Mutating a minibinder against ribosomal protein bS6

The starting design was an 82-residue minibinder that rested its first and third helices on the strands of its target, the small ribosomal subunit protein bS6 from unclassified Candidatus Melainabacteria. All structures and binding outcomes here were computed, and none was checked by experiment.

Target sequence: MQKAPVKNLYEALIIIKPNLSDDDIEKNISQVESAIKNYGGNIVRIEEPVRRKFTHKIKSFKEGYYISFLFNAPPESPNTLKRTLIISDDVLRHVVLRREN

Starting design: SDKAQIAHLFKLANLILKQNLKHEKEIKKIAKQFGFEVVEENGVPKITFSKKVKFKSDEEAINALIQFILYIGEKFGGMPNQ

Folding the sequences together gives this model.
């Protein structure tokens, strides 16, 4: 049987600065989406941004926008995505998790 | 709904624990600081609400869960390292 390239299901939760315009929020979403697609992934779902308070401040902010990306991607994609997120000035925190299996 | 999101967030927290069982004792200590506990269910450690902490609302529980997930995800990594 012909074997397809391995792709896993991942979820990325990112938190971005609260003092961004709607256009800047959309730019951040598009950049993450493009990064996922550029490394061979496909988007399953992107949740609407939700503004939430923190229990502990993050880089002096008391709140931020939480955005969840559900996607399929090759196993190397999470590390590449993390590098993109680390250098983004707008992204306060992130975590990339393997879902299912 | 807030209840569905709480369930989803516990699923994420437990994925991090499952992927980082060598750090279970430290994750257990951190969980208490955020209002959660690690208990055993059928010999498997699981993160759940602490019996000693009562959140004022589902929104506060959600916020604490997100911060806990971000903390342990950053500290121990959500993905296996090479």
């Amino acid at each position: 049987m012909q074997k397809a390239p391995v792709k896993n299901l991942y979820e990325a939760l990112i938190i971005i600065k609260p003092n961004l315009s709607d256009d800047d929020i959309e730019k951040n979403i598009s950049q993450v989406e493009s990064a996922i697609k550029n490394y061979g992934g496909n988007i399953v779902r992107i949740e609407e941004p939700v503004r939430r308070k923190f229990t502990h401040k993050i880089k002096s902010f008391k709140e931020g926008y939480y955005i969840s990306f559900l996607f399929n991607a090759p196993p190397e994609s999470p590390n590449t995505l993390k590098r993109t997120l680390i250098i983004s000035d707008d992204v306060l925190r992130h975590v990339v998790l393997r879902r299912e299996n | 709904s807030d209840k569905a999101q709480i369930a989803h967030l516990f699923k994420l927290a437990n994925l991090i624990l499952k992927q980082n069982l060598k750090h279970e004792k430290e994750i257990k200590k951190i969980a208490k600081q955020f209002g959660f506990e690690v208990v055993e269910e059928n010999g498997v450690p699981k993160i759940t609400f602490s019996k000693k902490v009562k959140f004022k609302s589902d929104e506060e529980a959600i916020n604490a869960l997100i911060q806990f997930i971000l903390y342990i995800g950053e500290k121990f990594g959500g993905m296996p390292n090479q």

In the binder's first helix, Leu12 and Ile16 lay against target Leu97, and His8 hydrogen-bonded to target Glu11. The second helix reached target His56 through Phe34. The third ran from Ile62, beside target Arg52, to Glu74, paired with target Arg93. Each round mutated the current lead, initially this design, and was judged against it. Mutated positions always belong to the binder.

Round 1 put leucine in place of Met79, a loop residue with no consistent hold on the target. Predicted binding was essentially unchanged, and the mutation was not kept. Leucine settled against target Tyr10, Pro78, Val96, Leu97 and Arg98, but binder Gln67 lost its hydrogen bond to target Tyr66, which may have offset any gain.

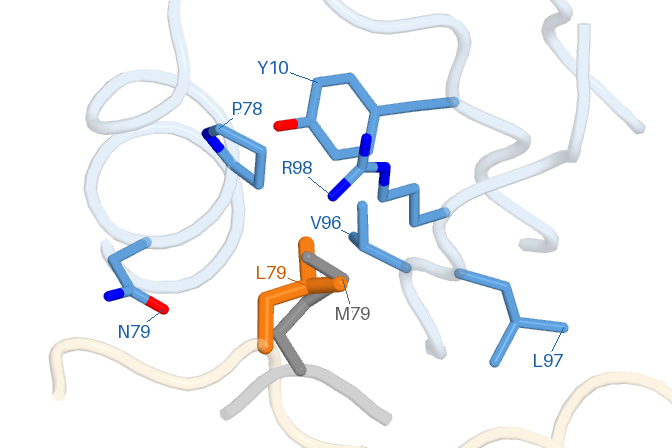
Leucine in place of Met79 near target Tyr10, Pro78, Val96 and Leu97, with the old side chain gray, the new one orange and target residues blue. Throughout, dashed lines are the polar contacts of just the one model drawn; the discussion ignores those that don't recur across predictions.

Round 2 tried methionine in place of Glu59, which grazed target Arg52 from the third helix. This was predicted to impair binding and was dropped. The variant could not be placed reliably on the target, so the cause was unclear, though losing a negative charge near the arginine may have mattered.

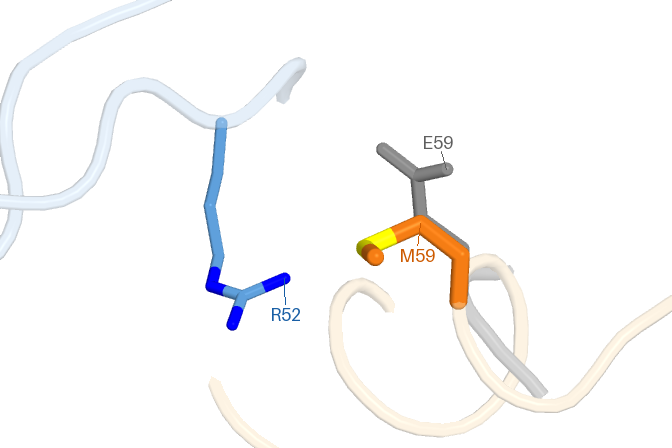
Methionine in place of Glu59, with target Arg52.

Round 3 combined aspartate in place of Leu15, which leaned on target Arg99, with tyrosine in place of the unengaged Met79. The pair ranked level with the current lead and was set aside. Asp15 formed a salt bridge with target Arg99 but also approached target Glu100, so attraction and repulsion may have cancelled. Tyr79 lay against target Tyr10 and Pro78.

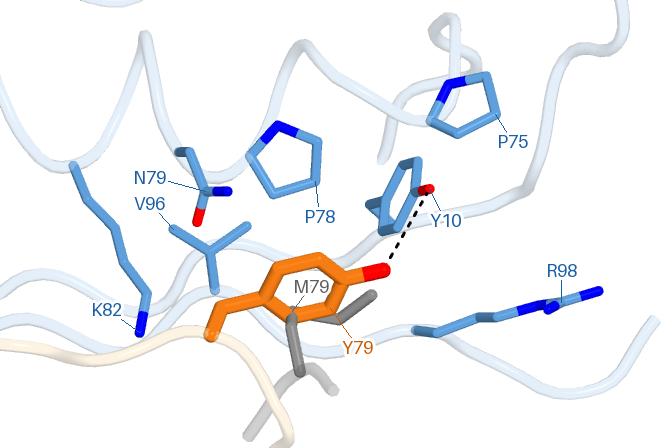
Tyrosine in place of Met79, with target Tyr10, Pro78 and their neighbors.

In round 4, glutamate went in place of Gln5, which hydrogen-bonded to target Arg52, and aspartate in place of Tyr71, which only brushed target Arg93. Predicted binding was much stronger, and this became the current lead. Asp71 made a salt bridge with target Arg93 and a hydrogen bond to target His56, while Glu5 made no lasting contact. Binder Leu70 also reached target Val95, although binder Gln67 lost its bond to target Tyr66. A second carboxylate beside the arginine seemed the likeliest explanation, but this round could not separate the mutations.

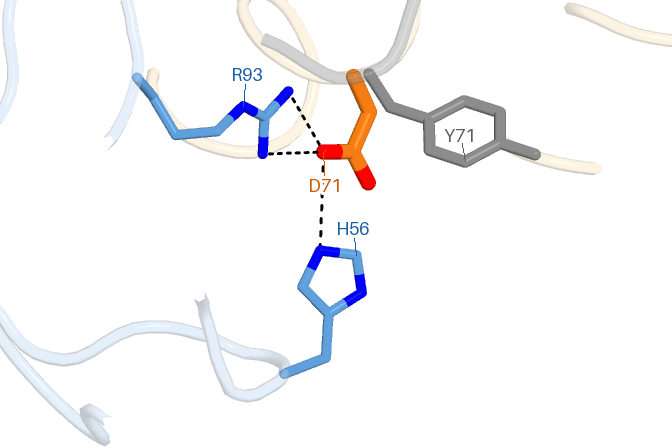
Aspartate in place of Tyr71, with target His56 and Arg93.

Round 5 introduced alanine in place of Leu12, which rested on target Leu97, and valine in place of Ile69, at the fringe of target Leu13, Val95 and Leu97. Predicted affinity was lower, and neither was kept. Ala12 scarcely reached target Leu97, and Val69 remained marginal. Shortening both side chains probably left this hydrophobic patch less well covered.

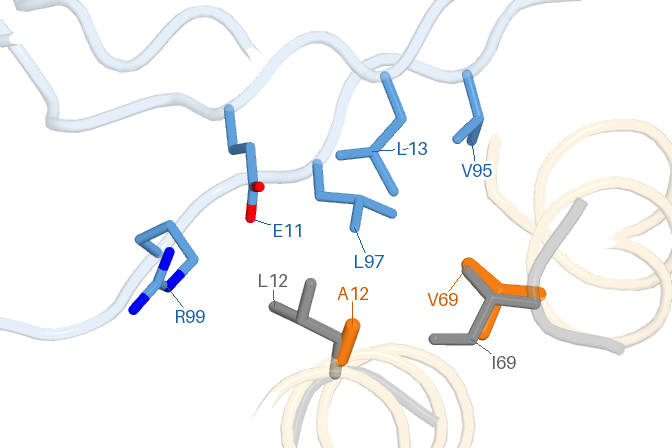
Alanine in place of Leu12 and valine in place of Ile69, with target Leu13, Val95 and Leu97.

Round 6 placed glutamine in place of Leu12, the partner of target Leu97, and isoleucine in place of Leu15, which in the current lead touched target Glu100. The combination was computed to be strongly unfavorable and was discarded. Gln12 still met target Leu97, but brought a polar amide to a greasy surface. Ile15 only skimmed target Arg98, and binder Lys18 lost its salt bridge to target Glu100. Either mutation could have been responsible, and a new contact between binder Pro80 and target Tyr10 did not compensate.

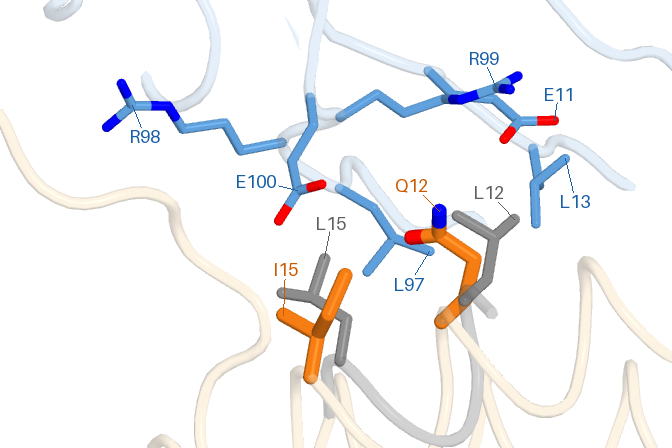
Glutamine in place of Leu12 and isoleucine in place of Leu15, with target Leu97, Arg98, Arg99 and Glu100.

Round 7 paired isoleucine in place of Leu12, still over target Leu97, with tyrosine in place of Asp71, which bonded to target His56 and Arg93. The variant ranked far lower and was abandoned. Ile12 kept the contact with target Leu97, but Tyr71 held nothing, and binder Leu70 lost its backbone hydrogen bond to target Arg93. Binder Glu5 gained a salt bridge to target Arg52 without rescuing the design. This suggested that Asp71 had mattered in round 4, although isoleucine's different shape may also have cost something.

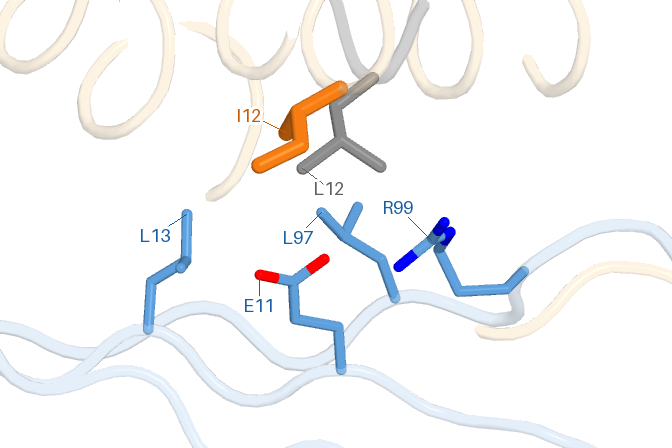
Isoleucine in place of Leu12, with target Glu11, Leu13, Leu97 and Arg99.

Round 8 changed both acids paired with target Arg93, with methionine in place of Asp71, which also bonded to target His56, and aspartate in place of Glu74. Predicted binding was weaker, so the current lead stayed. Asp74 preserved its salt bridge, whereas Met71 found no partner and binder Leu70 slipped off target His94. The missing charge at position 71 was again a plausible cause.

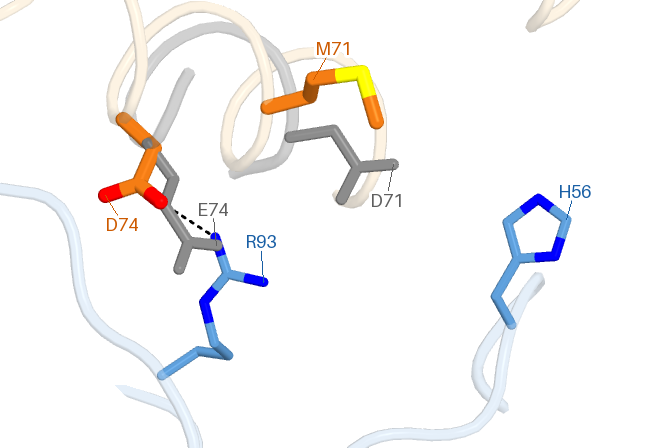
Methionine in place of Asp71 and aspartate in place of Glu74, with target His56 and Arg93.

Round 9 brought alanine in place of Gly78, which had no regular contact, and leucine in place of Met79, which by then lay against target Pro78, Lys82 and Val96. Together they were predicted to improve binding greatly, and both entered the current lead. Ala78 touched target Leu97, and Leu79 nestled among target Tyr10, Pro78, Val96 and Leu97. Alanine is less flexible than glycine and may have steadied the loop on this hydrophobic surface. Leucine alone had made no difference in the starting design, so the gain may have depended on the pairing or on the intervening mutations.

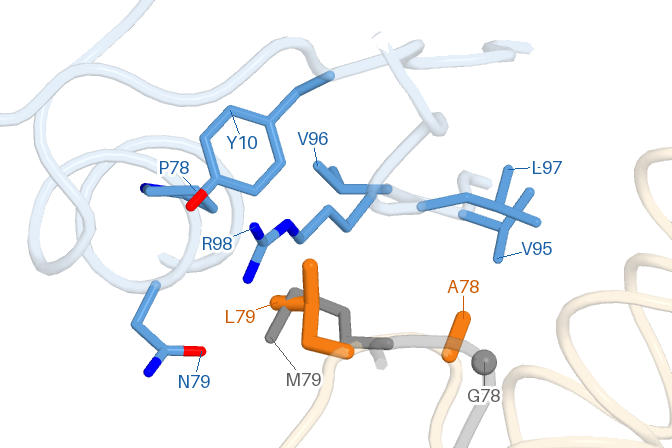
Alanine in place of Gly78 and leucine in place of Met79, with target Tyr10, Pro78, Val96 and Leu97.

Round 10 tested methionine in place of Gln67, which lay along target Phe54, Thr55 and His56. Predicted affinity hardly moved, and glutamine stayed. Methionine kept target Phe54 and Thr55 and exchanged His56 for Ile58, suggesting that a side chain of similar length could serve without the amide.

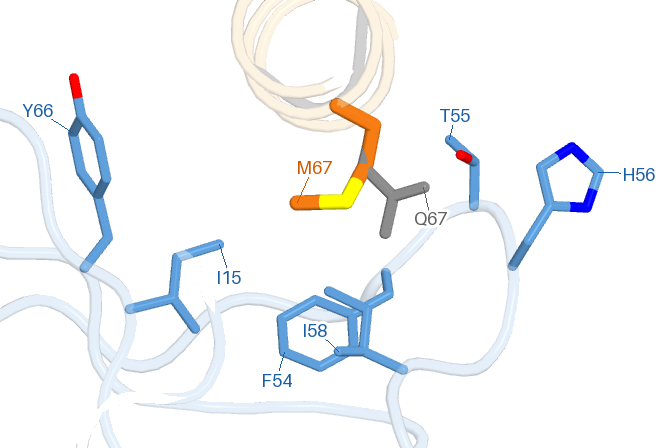
Methionine in place of Gln67, with target Phe54, Thr55, His56 and Ile58.

Round 11 used serine in place of Ala64, at the edge of target Thr55, and lysine in place of Leu70, which sat among target Ile15, Arg93, His94 and Val95 and bonded to Arg93 through its backbone. Predicted binding was far weaker, and both were rejected. No dependable bound arrangement emerged. Burying a positive charge in a partly hydrophobic site beside an arginine would probably be costly, but serine's share was unknown.

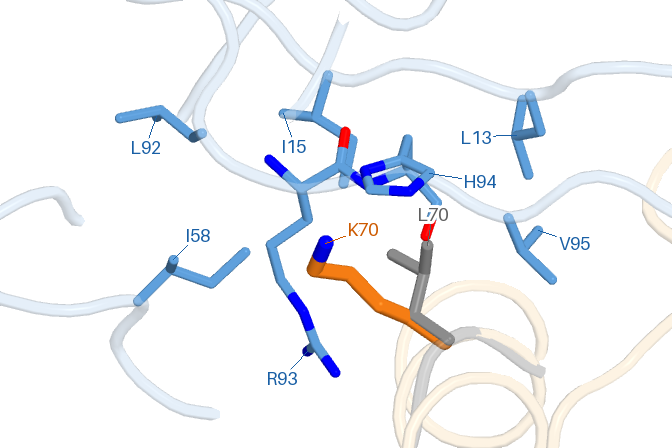
Lysine in place of Leu70, overlaid on the earlier design's pose, with target Ile15, Arg93, His94 and Val95.

Round 12 put aspartate in place of Glu60, which did not engage the target. The mutation was computed to be neutral and was not adopted. Aspartate made no contact either, as might be expected when one acid replaces another away from the interface.

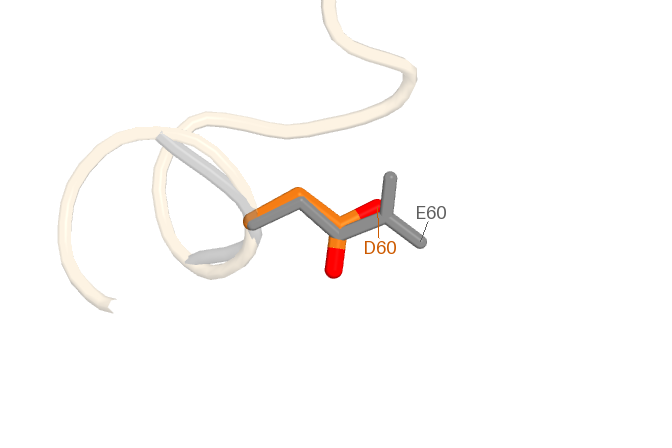
Aspartate in place of Glu60, with no target residue near enough to draw.

In round 13, phenylalanine went in place of Leu15, which lay against target Arg99 and Glu100, and valine in place of Leu79, seated among target Tyr10, Pro78, Val96 and Leu97. Predicted affinity was much lower, and both leucines stayed. Phe15 shifted to target Arg98 and Glu100, while Val79 retained only target Pro78 and Leu97. Binder Leu12 also left target Glu11, and binder Gln67 left target Thr55. Valine was perhaps too short for its site, though the bulky ring at position 15 may have contributed.

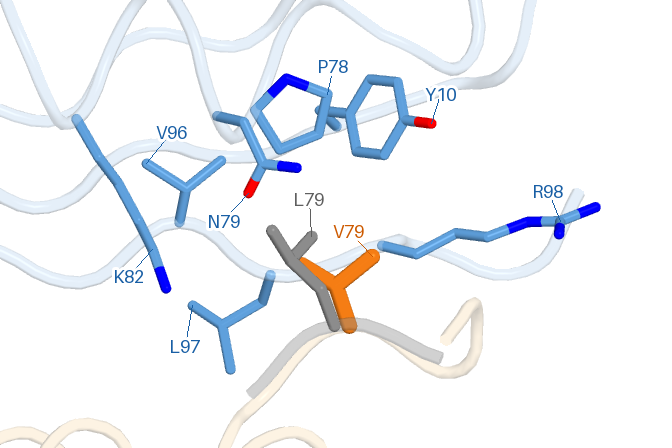
Valine in place of Leu79, with target Tyr10, Pro78, Val96 and Leu97.

Round 14 tried tyrosine in place of Glu74, a salt-bridge partner of target Arg93. This alone was predicted to impair binding severely, and it was dropped. Tyrosine made no stable contact, and binder Leu70 lost its backbone bond to target Arg93, although binder Ile66 picked up target Arg52. Negative charge at position 74 appeared important for holding Arg93 of the target.

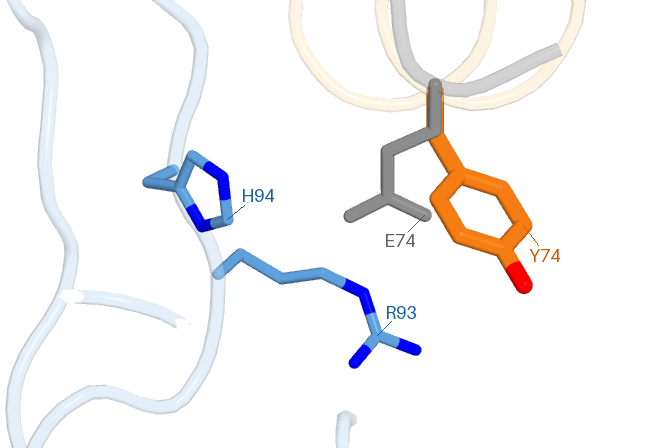
Tyrosine in place of Glu74, with target Arg93 and His94.

Round 15 combined aspartate in place of Gln67, along target Phe54, Thr55 and His56, with phenylalanine in place of Leu79, among target Tyr10, Pro78, Val96 and Leu97. The pair ranked well below the current lead, a large drop, and was discarded. Asp67 kept target Phe54 and hydrogen-bonded to the side chain and backbone of target Thr55. Phe79 touched only target Pro78 and Val96. The ring may have fitted less well than leucine, or the new bonds may not have repaid the cost of stripping water from aspartate.

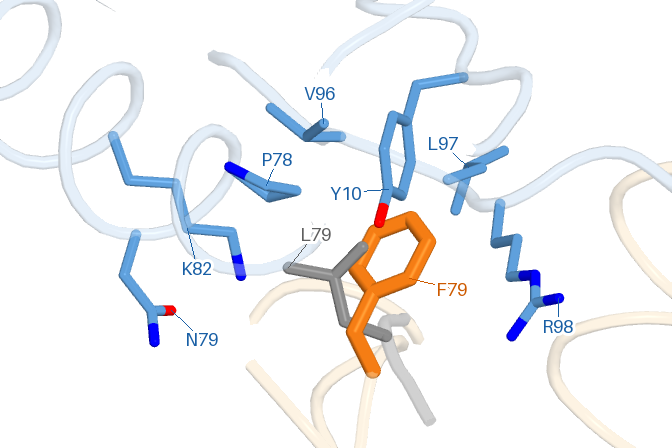
Phenylalanine in place of Leu79, with target Tyr10, Pro78, Val96 and Leu97.

Round 16 placed leucine in place of Asp71, which was paired with target Arg93. The mutation was computed to be unfavorable, and aspartate was retained. Leucine made only glancing contact with the arginine. With nothing else mutated, this supported the reading that position 71 contributed through its charge.

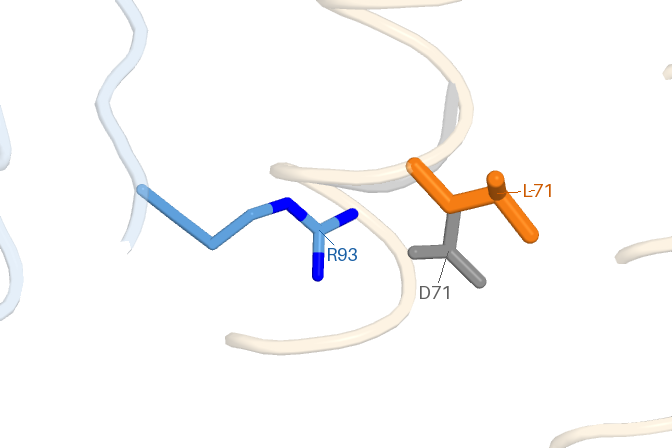
Leucine in place of Asp71, with target Arg93.

Round 17 introduced tyrosine in place of Gln19, which just reached target Arg98 from the first helix. Predicted binding was stronger, and the variant became the current lead. Tyr19 lay against target Arg98 and hydrogen-bonded to its backbone. Binder Ala78 gained a backbone-to-backbone bond with the same residue, while binder Leu79 let go of target Val96. Tyrosine probably suited the site by offering both a flat face and a hydroxyl.

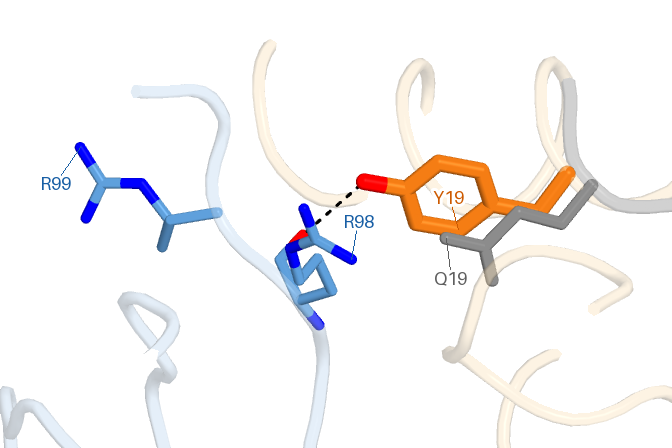
Tyrosine in place of Gln19, with target Arg98 and Arg99.

Round 18 tested tyrosine in place of Ala78, which touched target Leu97 and bonded to the backbone of target Arg98. Predicted affinity was far lower, so alanine stayed. Tyr78 spread over target Lys82, Val95, Val96 and Leu97, but the backbone bond disappeared and binder Tyr19 no longer lay against target Arg98. The large ring probably pushed the loop out of position.

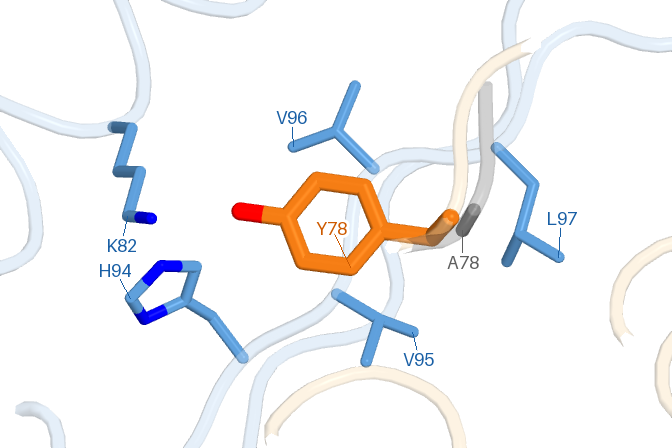
Tyrosine in place of Ala78, with target Lys82, Val95, Val96 and Leu97.

Round 19 paired valine in place of Ile62, which rested on target Arg52, with glycine in place of Ala78, engaged with target Leu97 and Arg98. Predicted binding was about the same, and neither was kept. Val62 still met target Arg52, and Gly78 kept the backbone bond to target Arg98 while losing Leu97. Elsewhere, gains at target Arg52 and Thr55 accompanied losses at target Lys53, Arg93 and Leu97. Smallness at position 78 thus seemed to matter more than alanine's methyl group, at least with Tyr19 present.

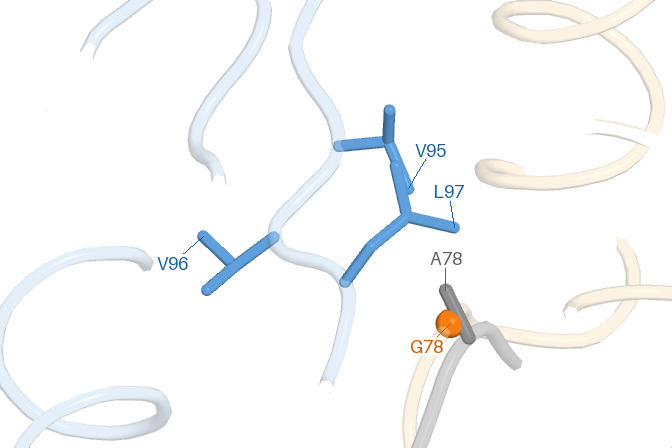
Glycine in place of Ala78, with target Val95, Val96 and Leu97.

The best design overall was the one from round 17, carrying Glu5, Tyr19, Asp71, Ala78 and Leu79. It ranked far higher than the starting design, and its interface was predicted with confidence.

Final design: SDKAEIAHLFKLANLILKYNLKHEKEIKKIAKQFGFEVVEENGVPKITFSKKVKFKSDEEAINALIQFILDIGEKFGALPNQ

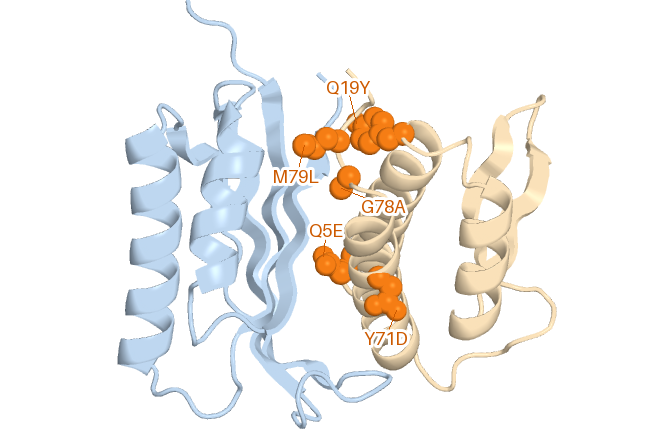
The whole final complex, with the target pale blue, the binder pale orange and side chains that differ from the start as orange spheres.

For this target, the predictions favored acids at binder positions 71 and 74, both paired with target Arg93. Replacing either alone with an uncharged residue weakened predicted binding. They also favored tyrosine at position 19 against target Arg98, and a small residue at 78 whose backbone could bond to that same arginine, where tyrosine fared badly.

The preferred designs kept leucine at binder position 70 against target Ile15, His94 and Val95, at 12 over target Leu97, at 15 beside target Arg99 and Glu100, and at 79 against target Tyr10 and Pro78. That evidence came mostly from paired mutations, so it argued only tentatively against a positive charge at 70, small or polar residues at 12, isoleucine or phenylalanine at 15, and valine or phenylalanine at 79. Glu59 was better kept than replaced with methionine, while positions 60, 62 and 67 tolerated replacements of similar size.